# Design review of a minibinder against a Thermotogae DUF7033 domain

The site on this DUF7033 domain-containing protein from Thermotogae posed a mixed chemical problem. A strand offered backbone hydrogen bonds, while the helices beside it set aromatic and aliphatic side chains among charged and polar ones. A binder had to cover the greasy surface without leaving polar groups stranded.

Target sequence: MKNETINIHPLDVKNYIEKHLNNIFEENIKIDVDEKRNTYIINKIKEVEIYDFWNKEDEELLKDFENYSFKGDCIGTIFFFLSGFWEYTHTYLKDNFGRFPAIESFQYKKNVLEEPVADILIDKLSKELNLTYKNFYTRKNVFITHDVDILQGFKGFRFMRSLVGDVLKRKKYL

Starting binder, 77 residues: SRDITIEDDGVTIRVDDDDVIVFRNDRRVFEYRREDVDEDGSRRPVIVLVAFYLIFITPDGDVFILGSDGSIFVFRS

Modelled complex:
Amino acid sequence: MKNETINIHPLDVKNYIEKHLNNIFEENIKIDVDEKRNTYIINKIKEVEIYDFWNKEDEELLKDFENYSFKGDCIGTIFFFLSGFWEYTHTYLKDNFGRFPAIESFQYKKNVLEEPVADILIDKLSKELNLTYKNFYTRKNVFITHDVDILQGFKGFRFMRSLVGDVLKRKKYL
Amino acid sequence: SRDITIEDDGVTIRVDDDDVIVFRNDRRVFEYRREDVDEDGSRRPVIVLVAFYLIFITPDGDVFILGSDGSIFVFRS
């Protein structure tokens, strides 16, 4: 039983992923939600059933993840890995030391530790939808107000490790 | 000042010492008071997705905001 307050809706998941993909690809990507069918529809070509991973228990997540997706939901699966949802929900519930050990990672438990699952899914989408990667894309903004040590709590979070490198190269402050 | 405002495509996120507030097209759609604690004195963790931003609020009151464009903002309690 989860103790955290989770407020995630498919309409916002599709908006998040849509904007992310449009930053990567030359083509305009549109994701719609069909509420009656409970599906994401991608460029009116690909339809996948929504997997609401934020409502699942750990055992269900581990069981339902096969072949690089949660029951075929590439949109939800990309978001799961980009967001660090597993790390966040397990770091703050199980370990008061602010560290997330690799053996507790979803990637370790599903034997995908050395595989960038989100990138693999995005690449599969690009081939299925005949998409072209941009040569240049929107510059990332990283703003850390006080303490780099905060990022250590996401140690198994590959997205965060990439951003630490970007912070060292950026001079922007707010 | 530790205050910050993120404005992007009709979404406004304001974080200060006391609150995290999100507006969508000038309507307040999310509000969290960082002083609110559970019965045992801890803060309930929060995960909120609003349009293009994922907001994490930790039991210690730290705020992480991840933008879909790869932007990241971190506020220590």
């Amino acid at each position: 039983m989860k103790n955290e307050t989770i407020n995630i809706h498919p309409l916002d998941v599709k908006n998040y992923i849509e904007k992310h993909l449009n930053n990567i690809f030359e083509e305009n990507i549109k994701i719609d939600v069909d509420e009656k069918r409970n599906t994401y529809i991608i460029n009116k070509i690909k339809e996948v059933e929504i997997y609401d991973f934020w409502n699942k228990e750990d055992e269900e997540l581990l069981k339902d993840f096969e072949n690089y997706s949660f029951k075929g939901d590439c949109i939800g699966t990309i978001f799961f890995f980009l967001s660090g949802f597993w790390e966040y929900t397990h770091t703050y519930l199980k370990d008061n030391f602010g560290r997330f050990p690799a053996i507790e990672s979803f990637q370790y438990k599903k034997n995908v530790l050395e595989e960038p699952v989100a990138d693999i899914l995005i690449d599969k989408l690009s081939k299925e939808l005949n998409l072209t990667y941009k040569n240049f894309y929107t510059r990332k903004n990283v703003f850390i107000t006080h303490d780099v040590d905060i990022l250590q709590g996401f140690k198994g979070f590959r997205f965060m490790r990439s951003l630490v490198g970007d912070v060292l190269k950026r001079k922007k402050y707010l | 000042s530790r205050d910050i405002t993120i404005e992007d495509d009709g979404v406004t996120i304001r974080v200060d010492d006391d609150d995290v507030i999100v507006f969508r097209n000038d309507r307040r759609v999310f509000e969290y008071r960082r002083e609110d604690v559970d019965e045992d004195g801890s803060r309930r963790p929060v995960i909120v997705l609003v349009a293009f931003y994922l907001i994490f609020i930790t039991p210690d009151g730290d705020v992480f905001i991840l933008g879909s464009d790869g932007s990241i903002f971190v506020f220590r309690s």

All structures and binding effects described here came from computation, and none from experiment.

At the start, binder residues P45, I47 and L49 in strand 5 paired with the target's backbone at T5 and N7, while binder R24 and R76 formed salt bridges with target D12 and D147. Each mutant was made from, and compared with, the best design so far, called the reference. All edits were in the binder.

Mutant 1. R76H gave higher predicted affinity. In the binder's terminal loop, arginine had rested against target D147 and I150, and the shorter, mostly neutral histidine kept only the I150 contact. The salt bridge with D147 was apparently dispensable, though the contacts did not show why the exchange helped. The edit was carried forward.

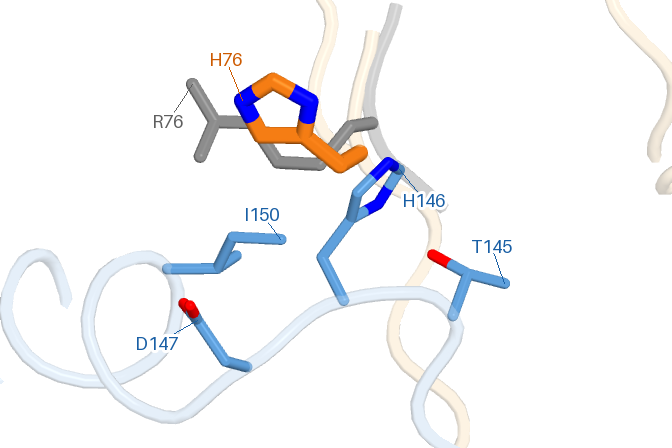
R76H near target T145, H146, D147 and I150, with the old side chain gray, the new one orange and target residues blue. Dashes in these pictures mark polar contacts in a single prediction; the discussion ignores those that don't recur across predictions.

Mutant 2. With A51N, predicted binding was much stronger. This loop position kept its backbone hydrogen bond to target D12, and the new amide added one to target N15, which alanine's methyl group could not do. That polar match probably helped, although other contacts also changed: binder R2 and I4 reached target H146 and T145, and binder D8 lost its salt bridge with target K19. This mutant became the reference.

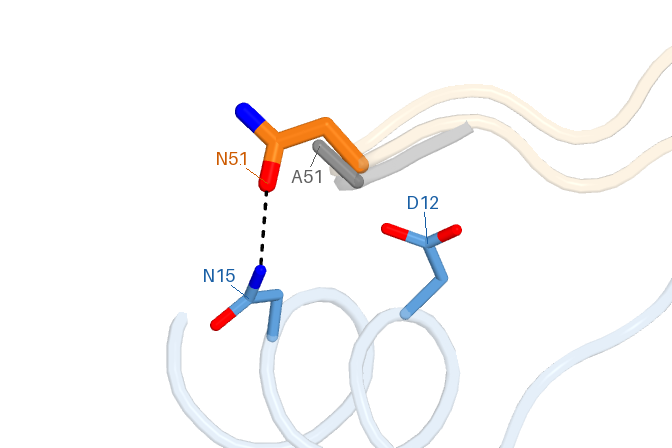
A51N beside target D12 and N15.

Mutant 3. R24D made the modelled interface deteriorate sharply. The strand 3 arginine had formed a salt bridge with target D12, whereas aspartate found no lasting partner, and the binder shifted. Replacing an opposite charge with a like one probably accounted for the loss. R24 stayed.

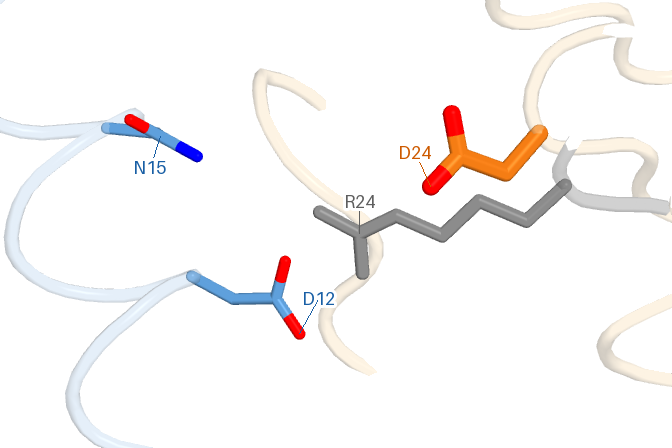
R24D with target D12 and N15.

Mutant 4. Predicted affinity was far lower with N51R. The backbone bond to target D12 survived, but the hydrogen bond to target N15 disappeared, as did binder L66's backbone bond to target Y16. Arginine formed no salt bridge despite the nearby acid. Taken with the alanine result, this suggested that the loop suited a short polar side chain, and N51 was retained.

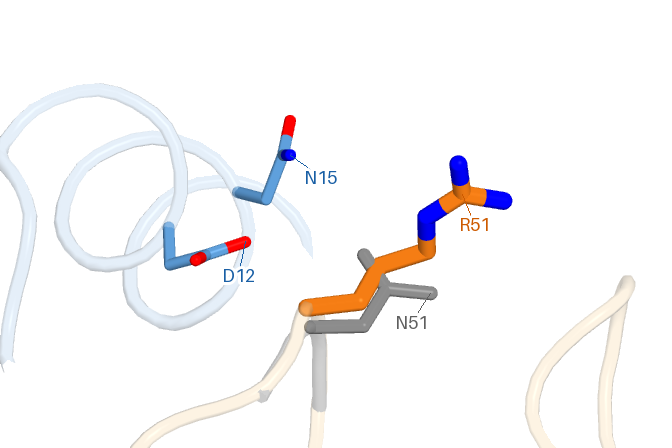
N51R next to target D12 and N15.

Mutant 5. R44L weakened predicted binding. The loop arginine had lain against target N3, while leucine only grazed target T5. A long side chain with a polar tip may have suited this polar end of the target strand better than a branched hydrocarbon. The edit was dropped.

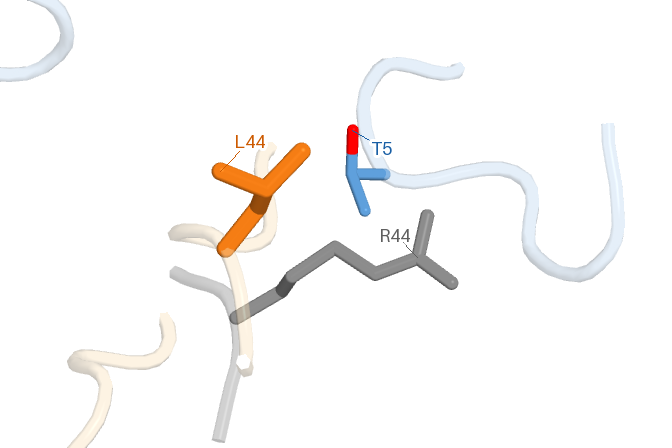
R44L near target T5, with the old binder superimposed on the new pose.

Mutant 6. The modelled interface deteriorated greatly with V50K. The strand 5 valine had hardly met target D12. Lysine gained a hydrogen bond to target N7, but the binder moved and its R2 and I4 lost their target contacts. Valine favors strand conformations, so its value may have been structural. V50 remained.

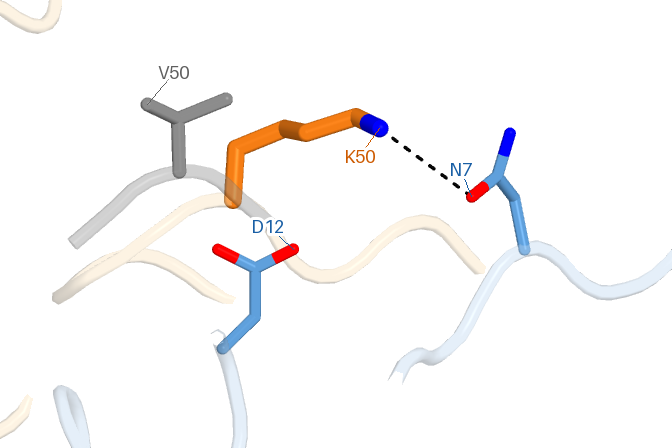
V50K with target N7 and D12.

Mutant 7. L49V led to much lower predicted affinity. From strand 5, leucine had nestled among target I8, D12, V13, Y16 and F79. Valine preserved the backbone pairing with target N7 and most of those contacts, but fell short of V13, and binder L54 lost target F79. This largely hydrophobic pocket seemed to need leucine's reach, and L49 was kept.

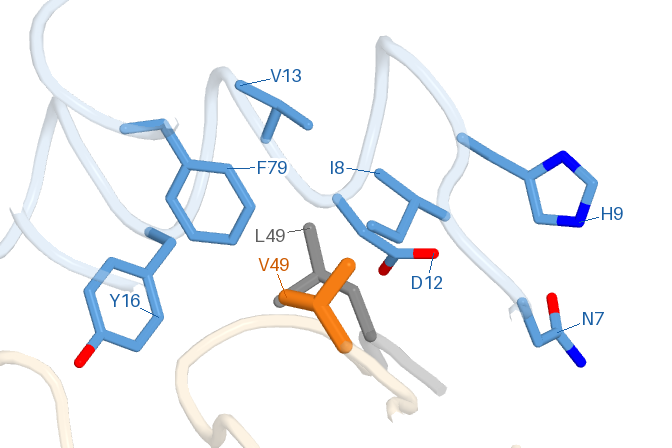
L49V among target N7, I8, H9, D12, V13, Y16 and F79.

Mutant 8. F30L, R44I, V48I and L66Q together gave weaker predicted binding. In strand 4, L30 lost phenylalanine's faint contact with target N7, while I48 in strand 5 met N7 as valine had. I44 left target N3 and merely brushed T5. In strand 7, Q66 traded packing on target F159 and L163 for hydrogen bonding to Y16 and the L82 backbone. The pose changed, and no edit could be blamed individually. None was kept.

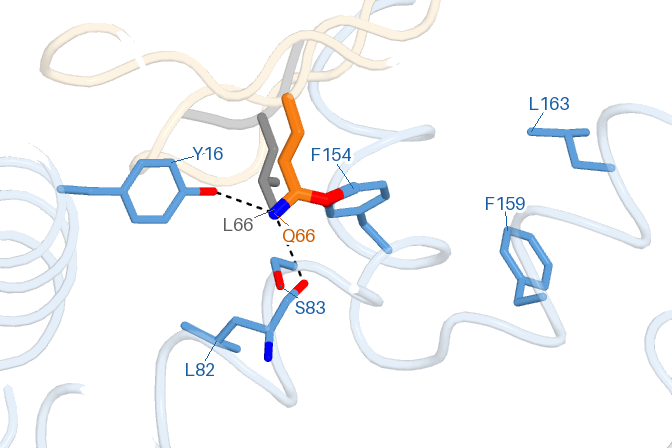
L66Q with target Y16, L82, S83, F154, F159 and L163.

Mutant 9. Under I57M, predicted affinity fell steeply. Both side chains left this strand 6 position's backbone hydrogen bond to target Y88 intact, so the local contacts did not explain the result. Binder R2 and I4 lost their partners, and the flexible methionine may have supported the sheet less well than β-branched isoleucine. The reference was unchanged.

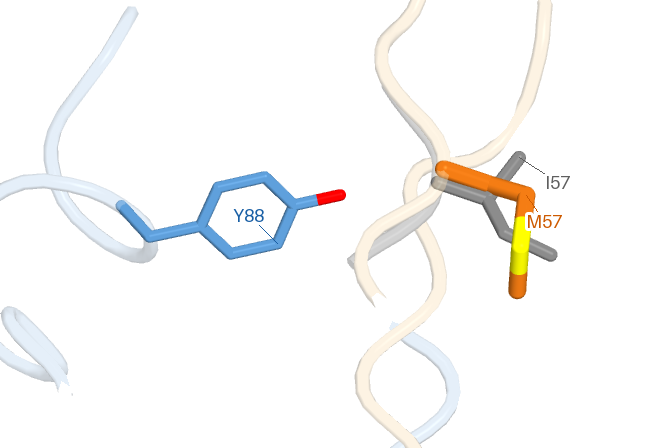
I57M beside target Y88.

Mutant 10. D62Q lowered predicted affinity. Neither residue at this strand 7 position held a steady contact with the target. Elsewhere, binder I72 lost its backbone pairing with target N141, so the effect of removing the charge was presumably indirect. D62 stayed.

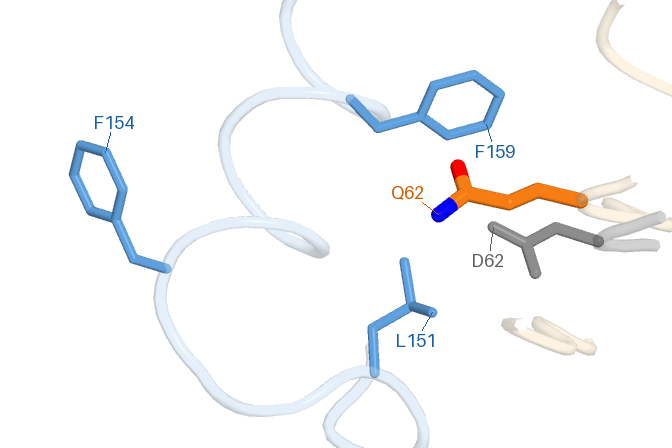
D62Q with target L151, F154 and F159.

Mutant 11. With P45M, F52Y, F56Y and S68A combined, the modelled interface improved. M45 kept proline's contacts and extended strand 5's backbone pairing to target N3, plausibly because methionine has the backbone NH that proline lacks. In strand 6, Y56 still lay against target Y88 and gained a hydrogen bond to the target's S83 backbone, a natural use for its hydroxyl. The loop residues Y52 and A68 kept their predecessors' contacts, with target N15 and K19 and with Y16, K19 and H20 respectively.

The binder shifted, and R2 and I4 lost their contacts here too, so those losses alone were a poor explanation for earlier setbacks. Credit could not be divided among the edits, and all four entered the reference.

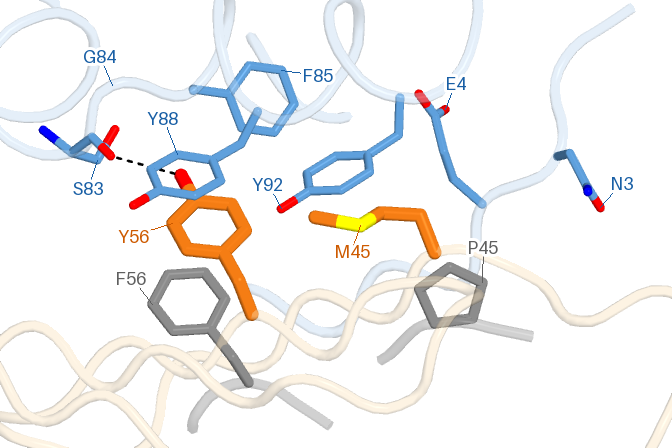
P45M and F56Y with target N3, E4, S83, G84, F85, Y88 and Y92.

Mutant 12. R24N, R43L, R44L and L49K made predicted binding far weaker. No reliable bound arrangement emerged, so new contacts could not be assigned. In the reference, R24 had paired with target D12, R43 and R44 had hydrogen-bonded to target N3, and L49 had filled the pocket by target V13. Putting a charge in that pocket and removing the salt bridge were plausible causes, but were not separated. The set was discarded.

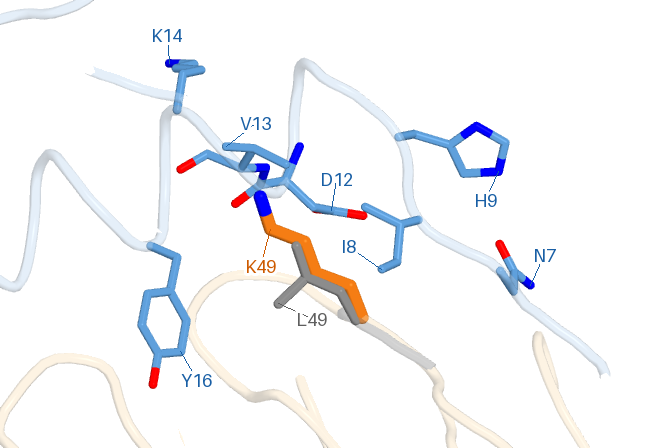
L49K superimposed on the earlier design's pose, with target N7, I8, H9, D12, V13, K14 and Y16.

Mutant 13. F64L left predicted affinity essentially unchanged. Leucine in strand 7 leaned on target Y88 as phenylalanine had, although the binder moved and M45 lost its own Y88 contact. An aromatic ring therefore seemed unnecessary here. With no gain, the reference kept F64.

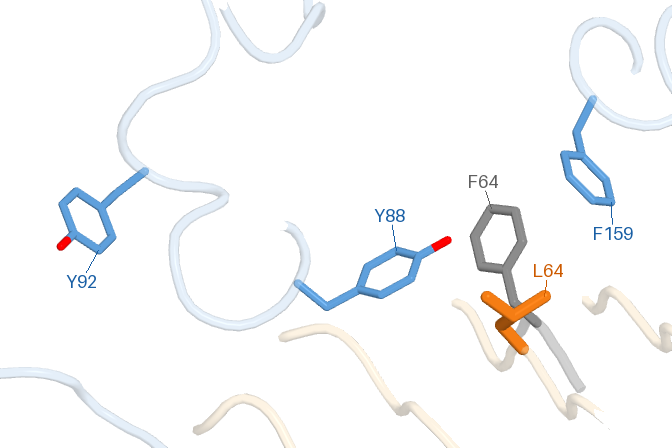
F64L near target Y88, Y92 and F159.

Mutant 14. L66Q, this time alone, gave weaker predicted binding. Leucine had packed against target S83 and bonded to target Y16 through its backbone. Glutamine again hydrogen-bonded to Y16 and the target's L82 backbone, in a shifted pose. Those bonds may not have repaid the cost of taking an amide out of water and giving up nonpolar packing. L66 was retained.

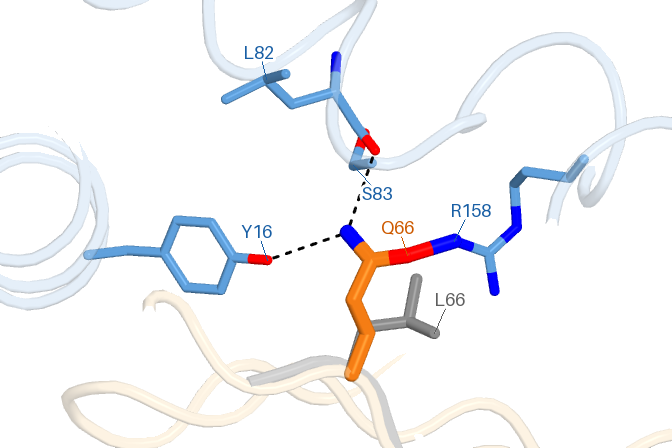
L66Q with target Y16, L82, S83 and R158, the old binder overlaid on the new pose.

Mutant 15. The modelled interface deteriorated with I4F, R44H, I47V and Y56S. In strand 1, F4 gained a contact with target F143, but H44 lost the hydrogen bond to target N3. V47 kept its backbone pairing while losing target I6 and F85, and S56 stayed against target Y88 without reaching the S83 backbone. The binder also moved. The shorter side chains probably cost more than F4 added, though none was tested alone, and the edits were not kept.

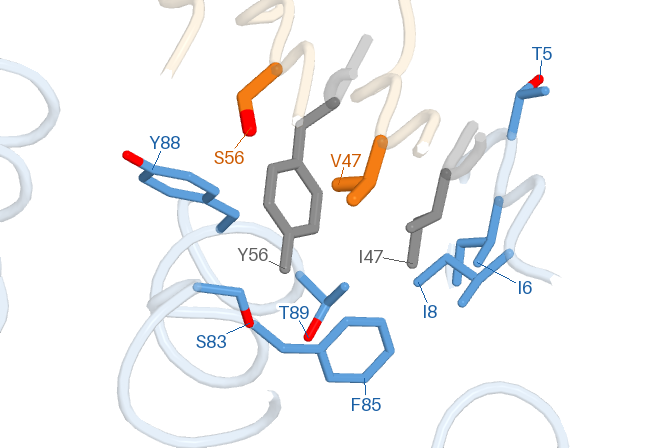
I47V and Y56S with target T5, I6, I8, S83, F85, Y88 and T89.

The best design was mutant 11, carrying P45M, A51N, F52Y, F56Y, S68A and R76H. Its interface was modelled with confidence, and its predicted binding was much stronger than that of the starting binder.

Final binder: SRDITIEDDGVTIRVDDDDVIVFRNDRRVFEYRREDVDEDGSRRMVIVLVNYYLIYITPDGDVFILGADGSIFVFHS

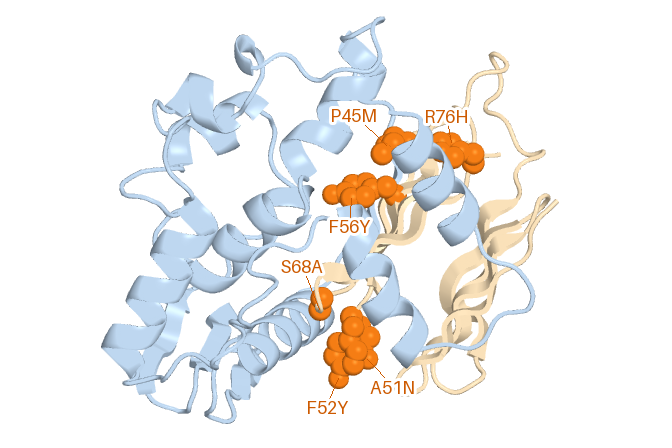
The final complex, with the target pale blue, the binder pale orange and side chains that differ from the start as orange spheres.

The predictions favored a binder whose strand 5 paired with target N3, T5 and N7, with leucine at 49 reaching into the pocket around target V13, Y16 and F79. They also favored a positive R24 opposite target D12, a short amide at 51 facing target N15, arginine at 44 by target N3, and nonpolar leucine at 66. Support for M45, I47 and Y56 came only from combined edits, while position 64 accepted either phenylalanine or leucine.

The changes to avoid, on these predictions, were a negative charge at 24, a shorter side chain at 49, arginine at 51 and glutamine at 66. V50, I57 and D62 were also best left alone, although their side chains scarcely met the target. An added hydrogen bond was no guarantee of higher predicted affinity, and seemed most useful where the existing packing survived around it.